Biochemist: The target is a STAS domain-containing protein from Streptomyces: MITVDVQHCSRSILLSVSGELDGAADETLRQALDGVTACERDILVDLHGVAVMDSHGLLHLLDLHRRAKCLGLGLRVLVTG

The starting nanobody, numbered sequentially along its chain, is: QVQLQESGGGLVQAGGSLRLSCAASGNISPNIFMGWYRQAPGKEREFVAGIQSKVISRADSVKGRFTISRDNAKNTVYLQMNSLKPEDTAVYYCAAGRSLTRIAYWGQGTQVTVSS

Computed backbone of the complex, before any changes:
Amino acid sequence: MITVDVQHCSRSILLSVSGELDGAADETLRQALDGVTACERDILVDLHGVAVMDSHGLLHLLDLHRRAKCLGLGLRVLVTG
Amino acid sequence: QVQLQESGGGLVQAGGSLRLSCAASGNISPNIFMGWYRQAPGKEREFVAGIQSKVISRADSVKGRFTISRDNAKNTVYLQMNSLKPEDTAVYYCAAGRSLTRIAYWGQGTQVTVSS
Repeated sequence: MITVDVQHCSRSILLSVSGELDGAADETLRQALDGVTACERDILVDLHGVAVMDSHGLLHLLDLHRRAKCLGLGLRVLVTG
Repeated sequence: QVQLQESGGGLVQAGGSLRLSCAASGNISPNIFMGWYRQAPGKEREFVAGIQSKVISRADSVKGRFTISRDNAKNTVYLQMNSLKPEDTAVYYCAAGRSLTRIAYWGQGTQVTVSS
């Protein structure tokens, strides 16, 4: 079970994901993407709050990347936290 | 049909706190987006904070100062505003819809005034 905190920063948004990133994450990640406004071009994903991630959760992140690409958005995962 | 009633606005000194409430009536889905927008004199209405299911959204300008929460039993969304600044002065509107970008219902607004 995850929660997502979305921070709107003019041209970009920061998605801070917390909790267990598993097969149940799909709907929550989709809802976070629905909040992207017309002015935002980039999505930054911060996974430092993720306590557990399994293979199903990873697939949902890949699906999030695909959906963002279809909408013309850049998506990057923050590696330095 | 959803009706939204804001409360909690008022006059406060800079650095102070206020808590806004938005009570929703009518047929409300737990998946409905609910949030707060504000409009200062001479400016366009801007997004402040919102909540939808397990997703919480905030504008950068209020990060760390404002917290949104929801009480499903009361169909009420709260905006806790801390460390208030004069630039937070605005009419605050409760809003509801399918998402942050697809708002269908607006409250009448509540004035928040932050004096220095």

Structural biologist: All structures and outcomes here come from prediction, with no binding measured.

Biochemist: What does serine 57 to leucine do in the binder's CDR2?

Structural biologist: It underperforms in silico by a wide margin. Ser57 only grazes target Val6 and His8, yet with leucine there is no reliable model of the complex. Such light contacts don't explain the loss.

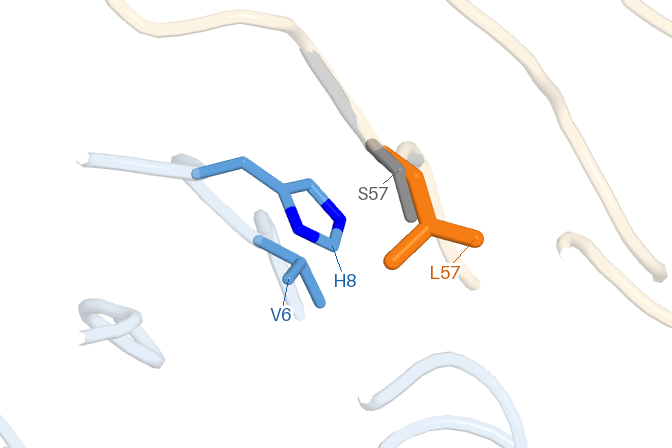
Serine 57 to leucine, overlaid on the earlier pose by target Val6 and His8, with the old side chain gray, the new orange and the target blue. Here and below, any dashes link polar atoms that lie close in one sampled model; only those that persist from model to model count as bonds in the text.

Biochemist: And valine 55 to proline, arginine 58 to threonine and alanine 59 to serine?

Structural biologist: The predicted effect is strongly negative, leaving the placement uncertain. In the baseline, Val55 rests against target helix residues Thr28, Gln31 and Ala32. Arg58 forms a salt bridge with target Asp5 and pairs its backbone with Val6 and His8, while Ala59 hydrogen-bonds to Gln7 through its backbone. Threonine cannot keep that salt bridge, but any of the changes could contribute.

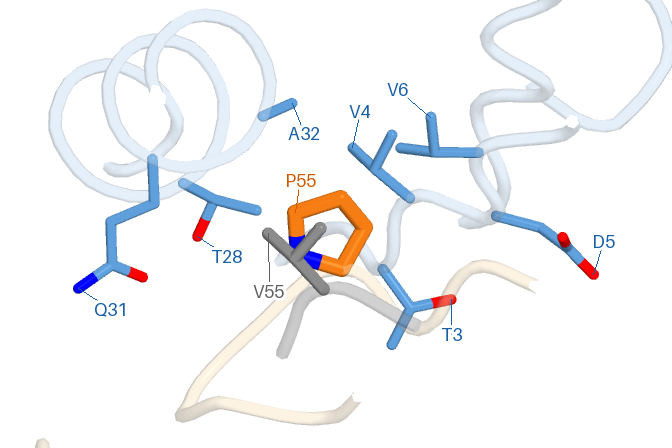
Valine 55 to proline, overlaid on the earlier pose near target Val4, Val6, Thr28, Gln31 and Ala32.

Biochemist: What about lysine 54 to tyrosine, valine 55 to tyrosine and isoleucine 56 to arginine?

Structural biologist: This variant comes out far behind in the prediction, with no dependable pose. Lys54 normally lies against target Met1 and Thr3 and bonds backbone to backbone with Val4; Ile56 continues the pairing with Val4 and Val6. The bulkier set may disturb this sheet-like arrangement.

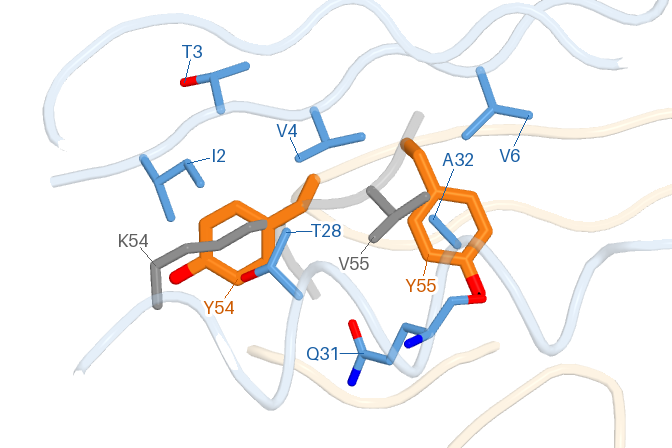
Valine 55 and lysine 54 to tyrosine, near target Thr3, Val4, Thr28 and Gln31.

Biochemist: How about valine 55 to leucine, serine 57 to aspartate and, in CDR3, threonine 101 to arginine?

Structural biologist: The modelled interface deteriorates sharply, and no trustworthy arrangement remains. The changes involve Val55's seat on the target helix, Ser57 beside the strand, and Thr101's contact with target loop residue Thr37, so the cause can't be localized.

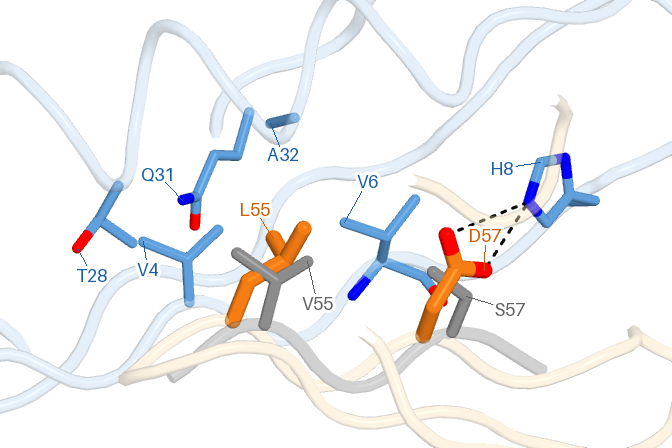
Valine 55 to leucine and serine 57 to aspartate, near target Val6, His8, Thr28 and Ala32.

Biochemist: Lysine 54 to glutamate on its own?

Structural biologist: That is predicted to be very harmful. Lysine's contacts with target Met1, Thr3 and Val4 give way to an unresolved pose. Charge reversal is a plausible cause, although lysine has no salt bridge to lose.

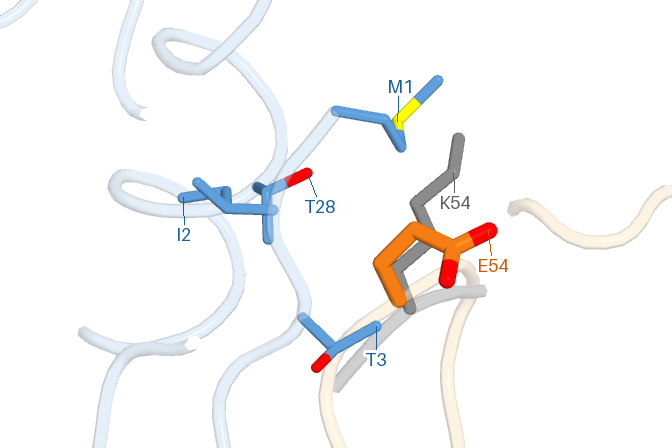
Lysine 54 to glutamate beside target Met1, Ile2, Thr3 and Thr28.

Biochemist: And alanine 59 to aspartate?

Structural biologist: It outperforms the baseline in silico and replaces it. Position 59 gives up its backbone hydrogen bond to target Gln7 and just brushes His8, while binder Asp60 gains a hydrogen bond to Gln7. The benefit may therefore come indirectly, through the neighbor.

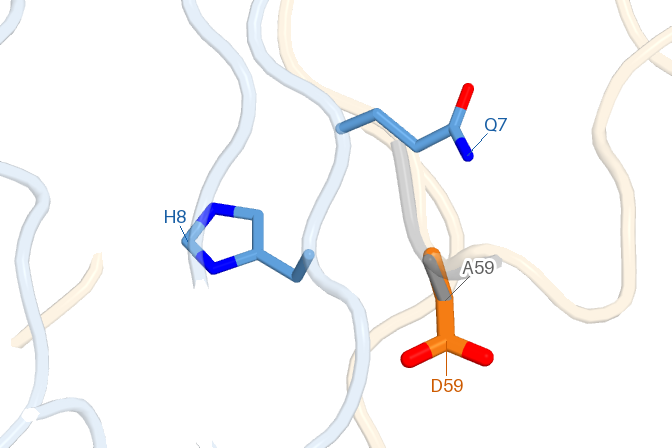
Alanine 59 to aspartate beside target Gln7 and His8.

Biochemist: With Asp59 kept, what about lysine 54 to serine, leucine 100 to valine and threonine 101 to aspartate?

Structural biologist: They come out behind in the prediction. Ser54 retains target Thr3 and Val4 but loses Met1, and position 100 trades His8 for Thr37. Asp101 stays against Thr37 and adds a hydrogen bond to the target's Ala38 backbone, while binder Ser57 settles against Val6. Those gains apparently don't offset what the shorter side chains surrender.

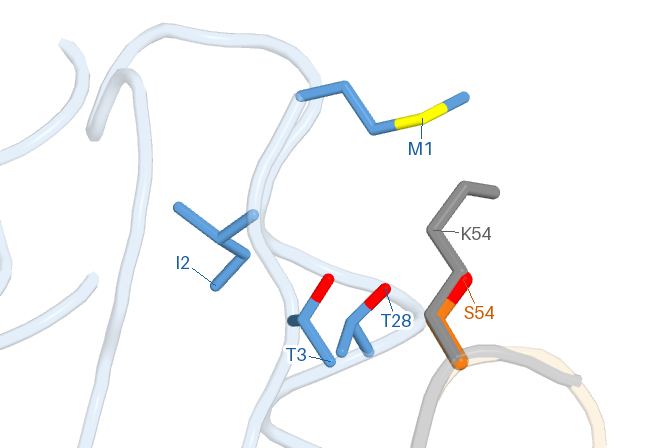
Lysine 54 to serine beside target Met1, Ile2, Thr3 and Thr28.

Biochemist: What does valine 55 to proline do alone?

Structural biologist: Its predicted effect is heavily negative, enough by itself to leave the binder without a credible pose. Valine nestles against target Thr28, Gln31 and Ala32, between residues that pair with the strand. Proline's ring restricts the backbone and probably distorts that segment.

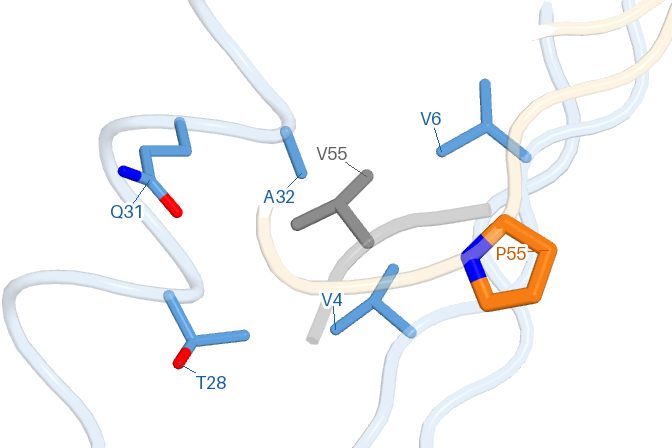
Valine 55 to proline, overlaid on the earlier pose among target Val4, Val6, Thr28, Gln31 and Ala32.

Biochemist: Serine 53 to threonine, serine 57 to tyrosine and arginine 102 to alanine?

Structural biologist: The variant underperforms badly in silico and cannot be placed with confidence. Ser53 skims target Gln31, Ser57 skims Val6 and His8, and Arg102 has no consistent partner on the target, so the old contacts offer little explanation.

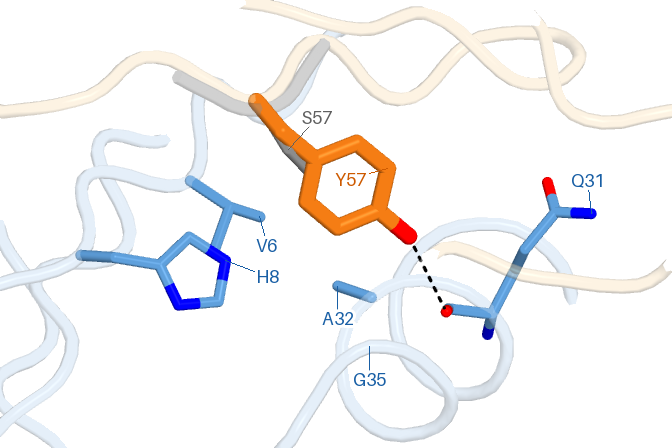
Serine 57 to tyrosine near target Val6, His8, Gln31, Ala32 and Gly35.

Biochemist: What about serine 53 to tyrosine, serine 99 to aspartate and leucine 100 to isoleucine?

Structural biologist: The modelled interface deteriorates greatly, leaving no reliable pose. Ser99 sits at the edge of target Asp34, where another carboxylate could be repelled. Tyrosine might also crowd target Gln31, or isoleucine spoil Leu100's fit against His8.

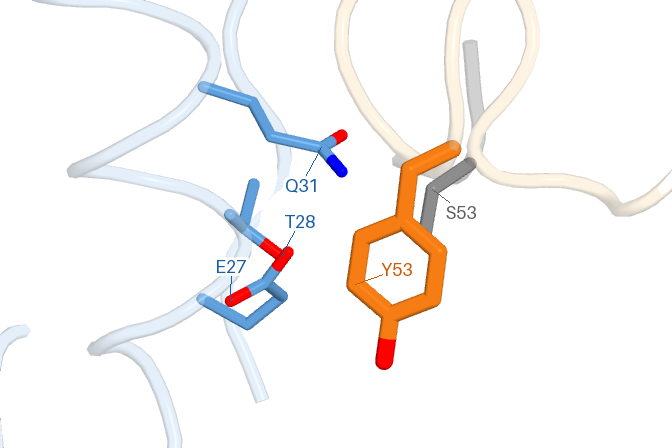
Serine 53 to tyrosine near target Glu27, Thr28 and Gln31.

Biochemist: And lysine 54 to isoleucine, serine 57 to glycine and arginine 102 to histidine?

Structural biologist: Together they are predicted to be severely harmful, and the docking becomes uncertain. Isoleucine removes the long, charged side chain by target Met1 and Thr3, and glycine may loosen the strand pairing. Arg102 has no stable target contact to lose, but its role isn't isolated.

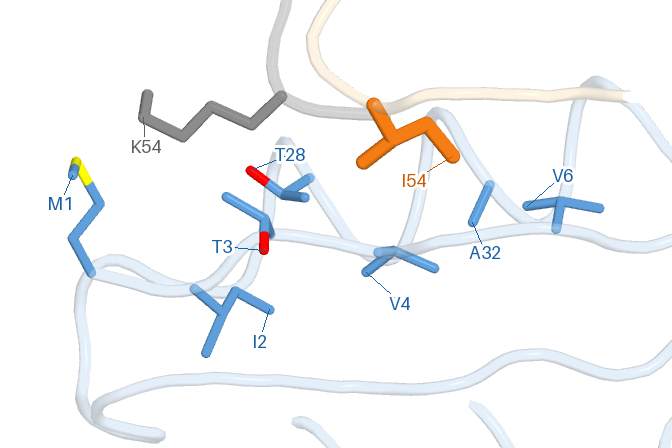
Lysine 54 to isoleucine, overlaid on the earlier pose near target Met1, Thr3, Val4 and Thr28.

Biochemist: Glutamine 52 to proline?

Structural biologist: It comes out well behind in the prediction, without a convincing complex. Gln52 leans on target Gln31. Proline lacks both its reach and a backbone NH, and may misshape the start of CDR2.

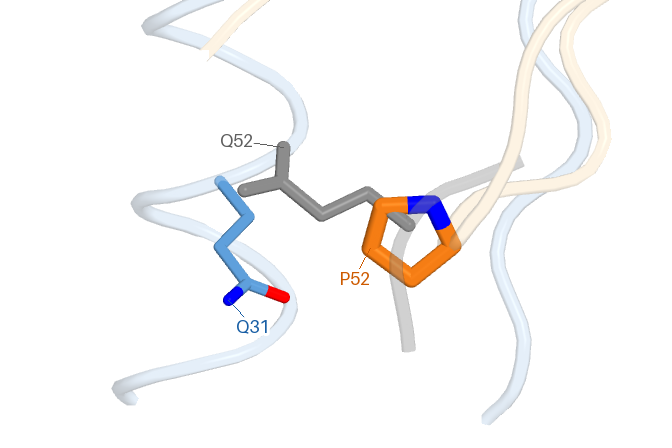
Glutamine 52 to proline beside target Gln31.

Biochemist: How about serine 53 to glycine, lysine 54 to arginine and isoleucine 56 to threonine?

Structural biologist: The modelled interface improves, and this becomes the baseline. Gly53 still grazes target Gln31, and Arg54 preserves lysine's charge and its contacts with Met1, Thr3 and Val4. Thr56 keeps the backbone pairing with Val4 and Val6 and adds a hydrogen bond to target Asp5. Threonine is strand-friendly like isoleucine but offers a hydroxyl, a plausible advantage, though the changes share the credit.

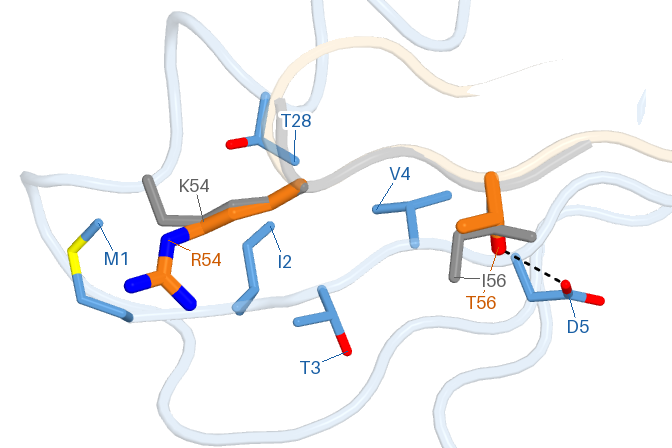
Lysine 54 to arginine and isoleucine 56 to threonine along target Met1, Thr3, Val4 and Asp5.

Biochemist: From there, glutamine 52 to arginine, serine 57 to tyrosine and threonine 101 to leucine?

Structural biologist: The predicted effect is negative, despite new contacts. Arg52 keeps target Gln31 and adds a salt bridge to Asp34. Tyr57 lies against Val6 and hydrogen-bonds to the Gln31 backbone, so a large residue can fit here, and binder Val55 reaches Val4. However, position 101 swaps Thr37 for Gly35, and framework Phe47 loses target His8. Those losses may matter more.

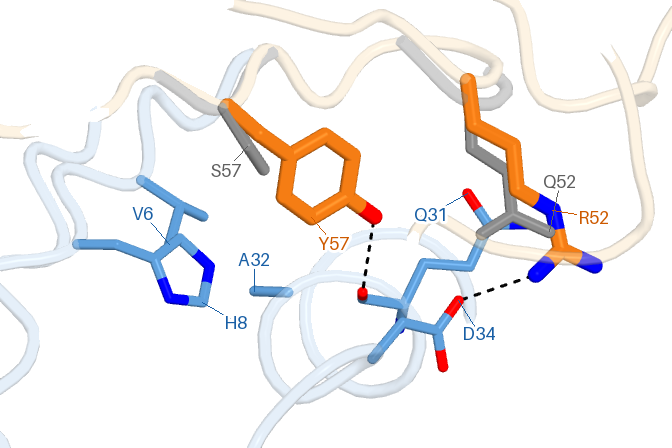
Serine 57 to tyrosine and glutamine 52 to arginine, near target Val6, His8, Gln31 and Asp34.

Biochemist: What about asparagine 31 to leucine in CDR1, with arginine 54 to glutamine and leucine 100 to phenylalanine?

Structural biologist: That set underperforms markedly in silico. Leu31 forfeits asparagine's hydrogen bond to target Glu27, and position 100 leaves His8 for Gly35. Gln54 keeps arginine's contacts and adds target Thr28, but lacks the charge. Any of these losses could contribute.

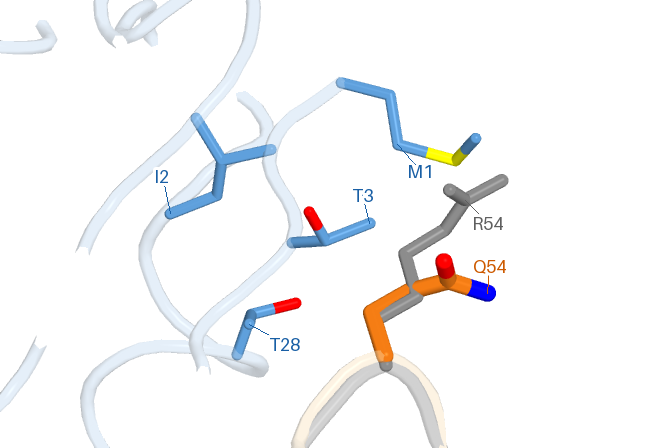
Arginine 54 to glutamine beside target Met1, Ile2, Thr3 and Thr28.

Biochemist: And arginine 54 to histidine, serine 99 to leucine and leucine 100 to phenylalanine?

Structural biologist: They come out far behind in the prediction. His54 keeps the same partners, Leu99 presses more closely on target Asp34, and Phe100 touches both His8 and Gly35. The contacts don't account for it, though again position 54 loses a dependable positive charge.

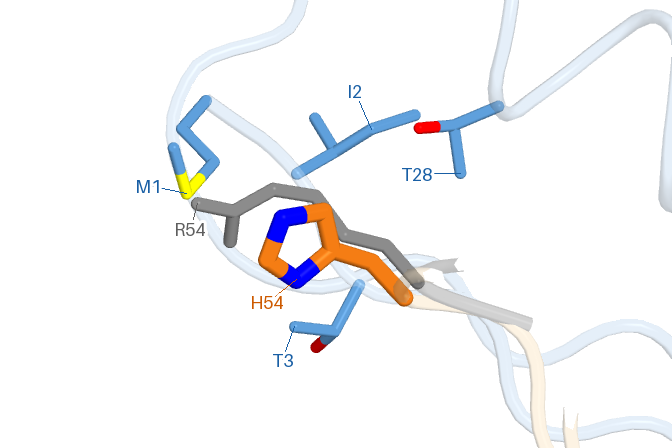
Arginine 54 to histidine beside target Met1, Ile2, Thr3 and Thr28.

Biochemist: What of proline 30 to isoleucine, isoleucine 32 to threonine and threonine 101 to valine?

Structural biologist: They are predicted to be helpful, and are kept. Neither CDR1 position engages the target consistently, before or after. Val101 rests against target Thr37 as threonine does, with a methyl replacing the hydroxyl. Better nonpolar packing or a reshaped CDR1 could contribute, but the contacts don't settle it.

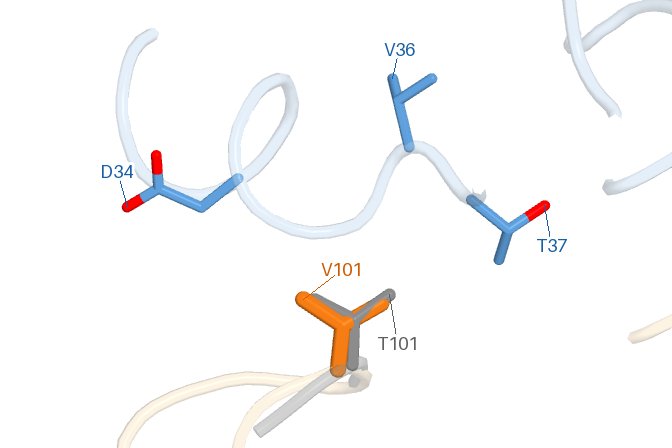
Threonine 101 to valine near target Asp34, Val36 and Thr37.

Biochemist: Which design is best overall?

Structural biologist: That one, carrying Ile30, Thr32, Gly53, Arg54, Thr56, Asp59 and Val101. It far outperforms the start in silico, with a confidently modelled interface: QVQLQESGGGLVQAGGSLRLSCAASGNISINTFMGWYRQAPGKEREFVAGIQGRVTSRDDSVKGRFTISRDNAKNTVYLQMNSLKPEDTAVYYCAAGRSLVRIAYWGQGTQVTVSS

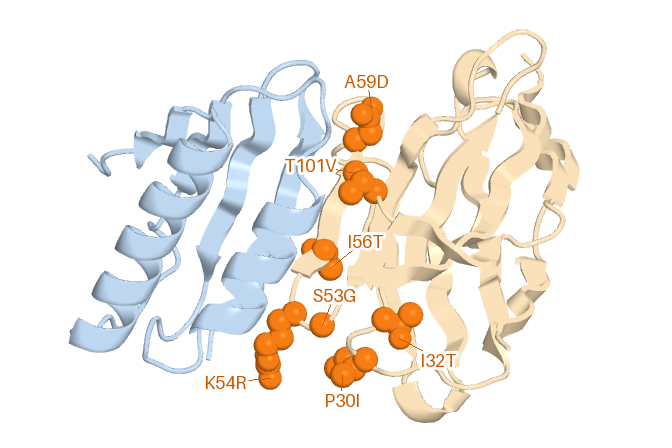
The final complex, with the target pale blue, the binder pale orange and side chains differing from the start as orange spheres.

Biochemist: So what does this target want from a binder?

Structural biologist: The predictions favor strand pairing, with binder positions 54, 56, 58 and 60 bonding to the backbone of target Val4, Val6 and His8. They favor a long, positive side chain at 54, Thr56 and Arg58 engaging target Asp5, and Asp59 beside an Asp60 that bonds to Gln7.

Around that strand, the preferred design holds the target helix with compact Val55 and polar Gln52 and Asn31. Binder Phe47 and Leu100 provide nonpolar cover for target His8, and a small branched residue at 101 meets Thr37.

The predictions argue against proline at 52 or 55, glutamate at 54 and leucine at 57, where every replacement for serine belongs to a poorer variant. They also discourage chasing extra contacts at the expense of those with target His8.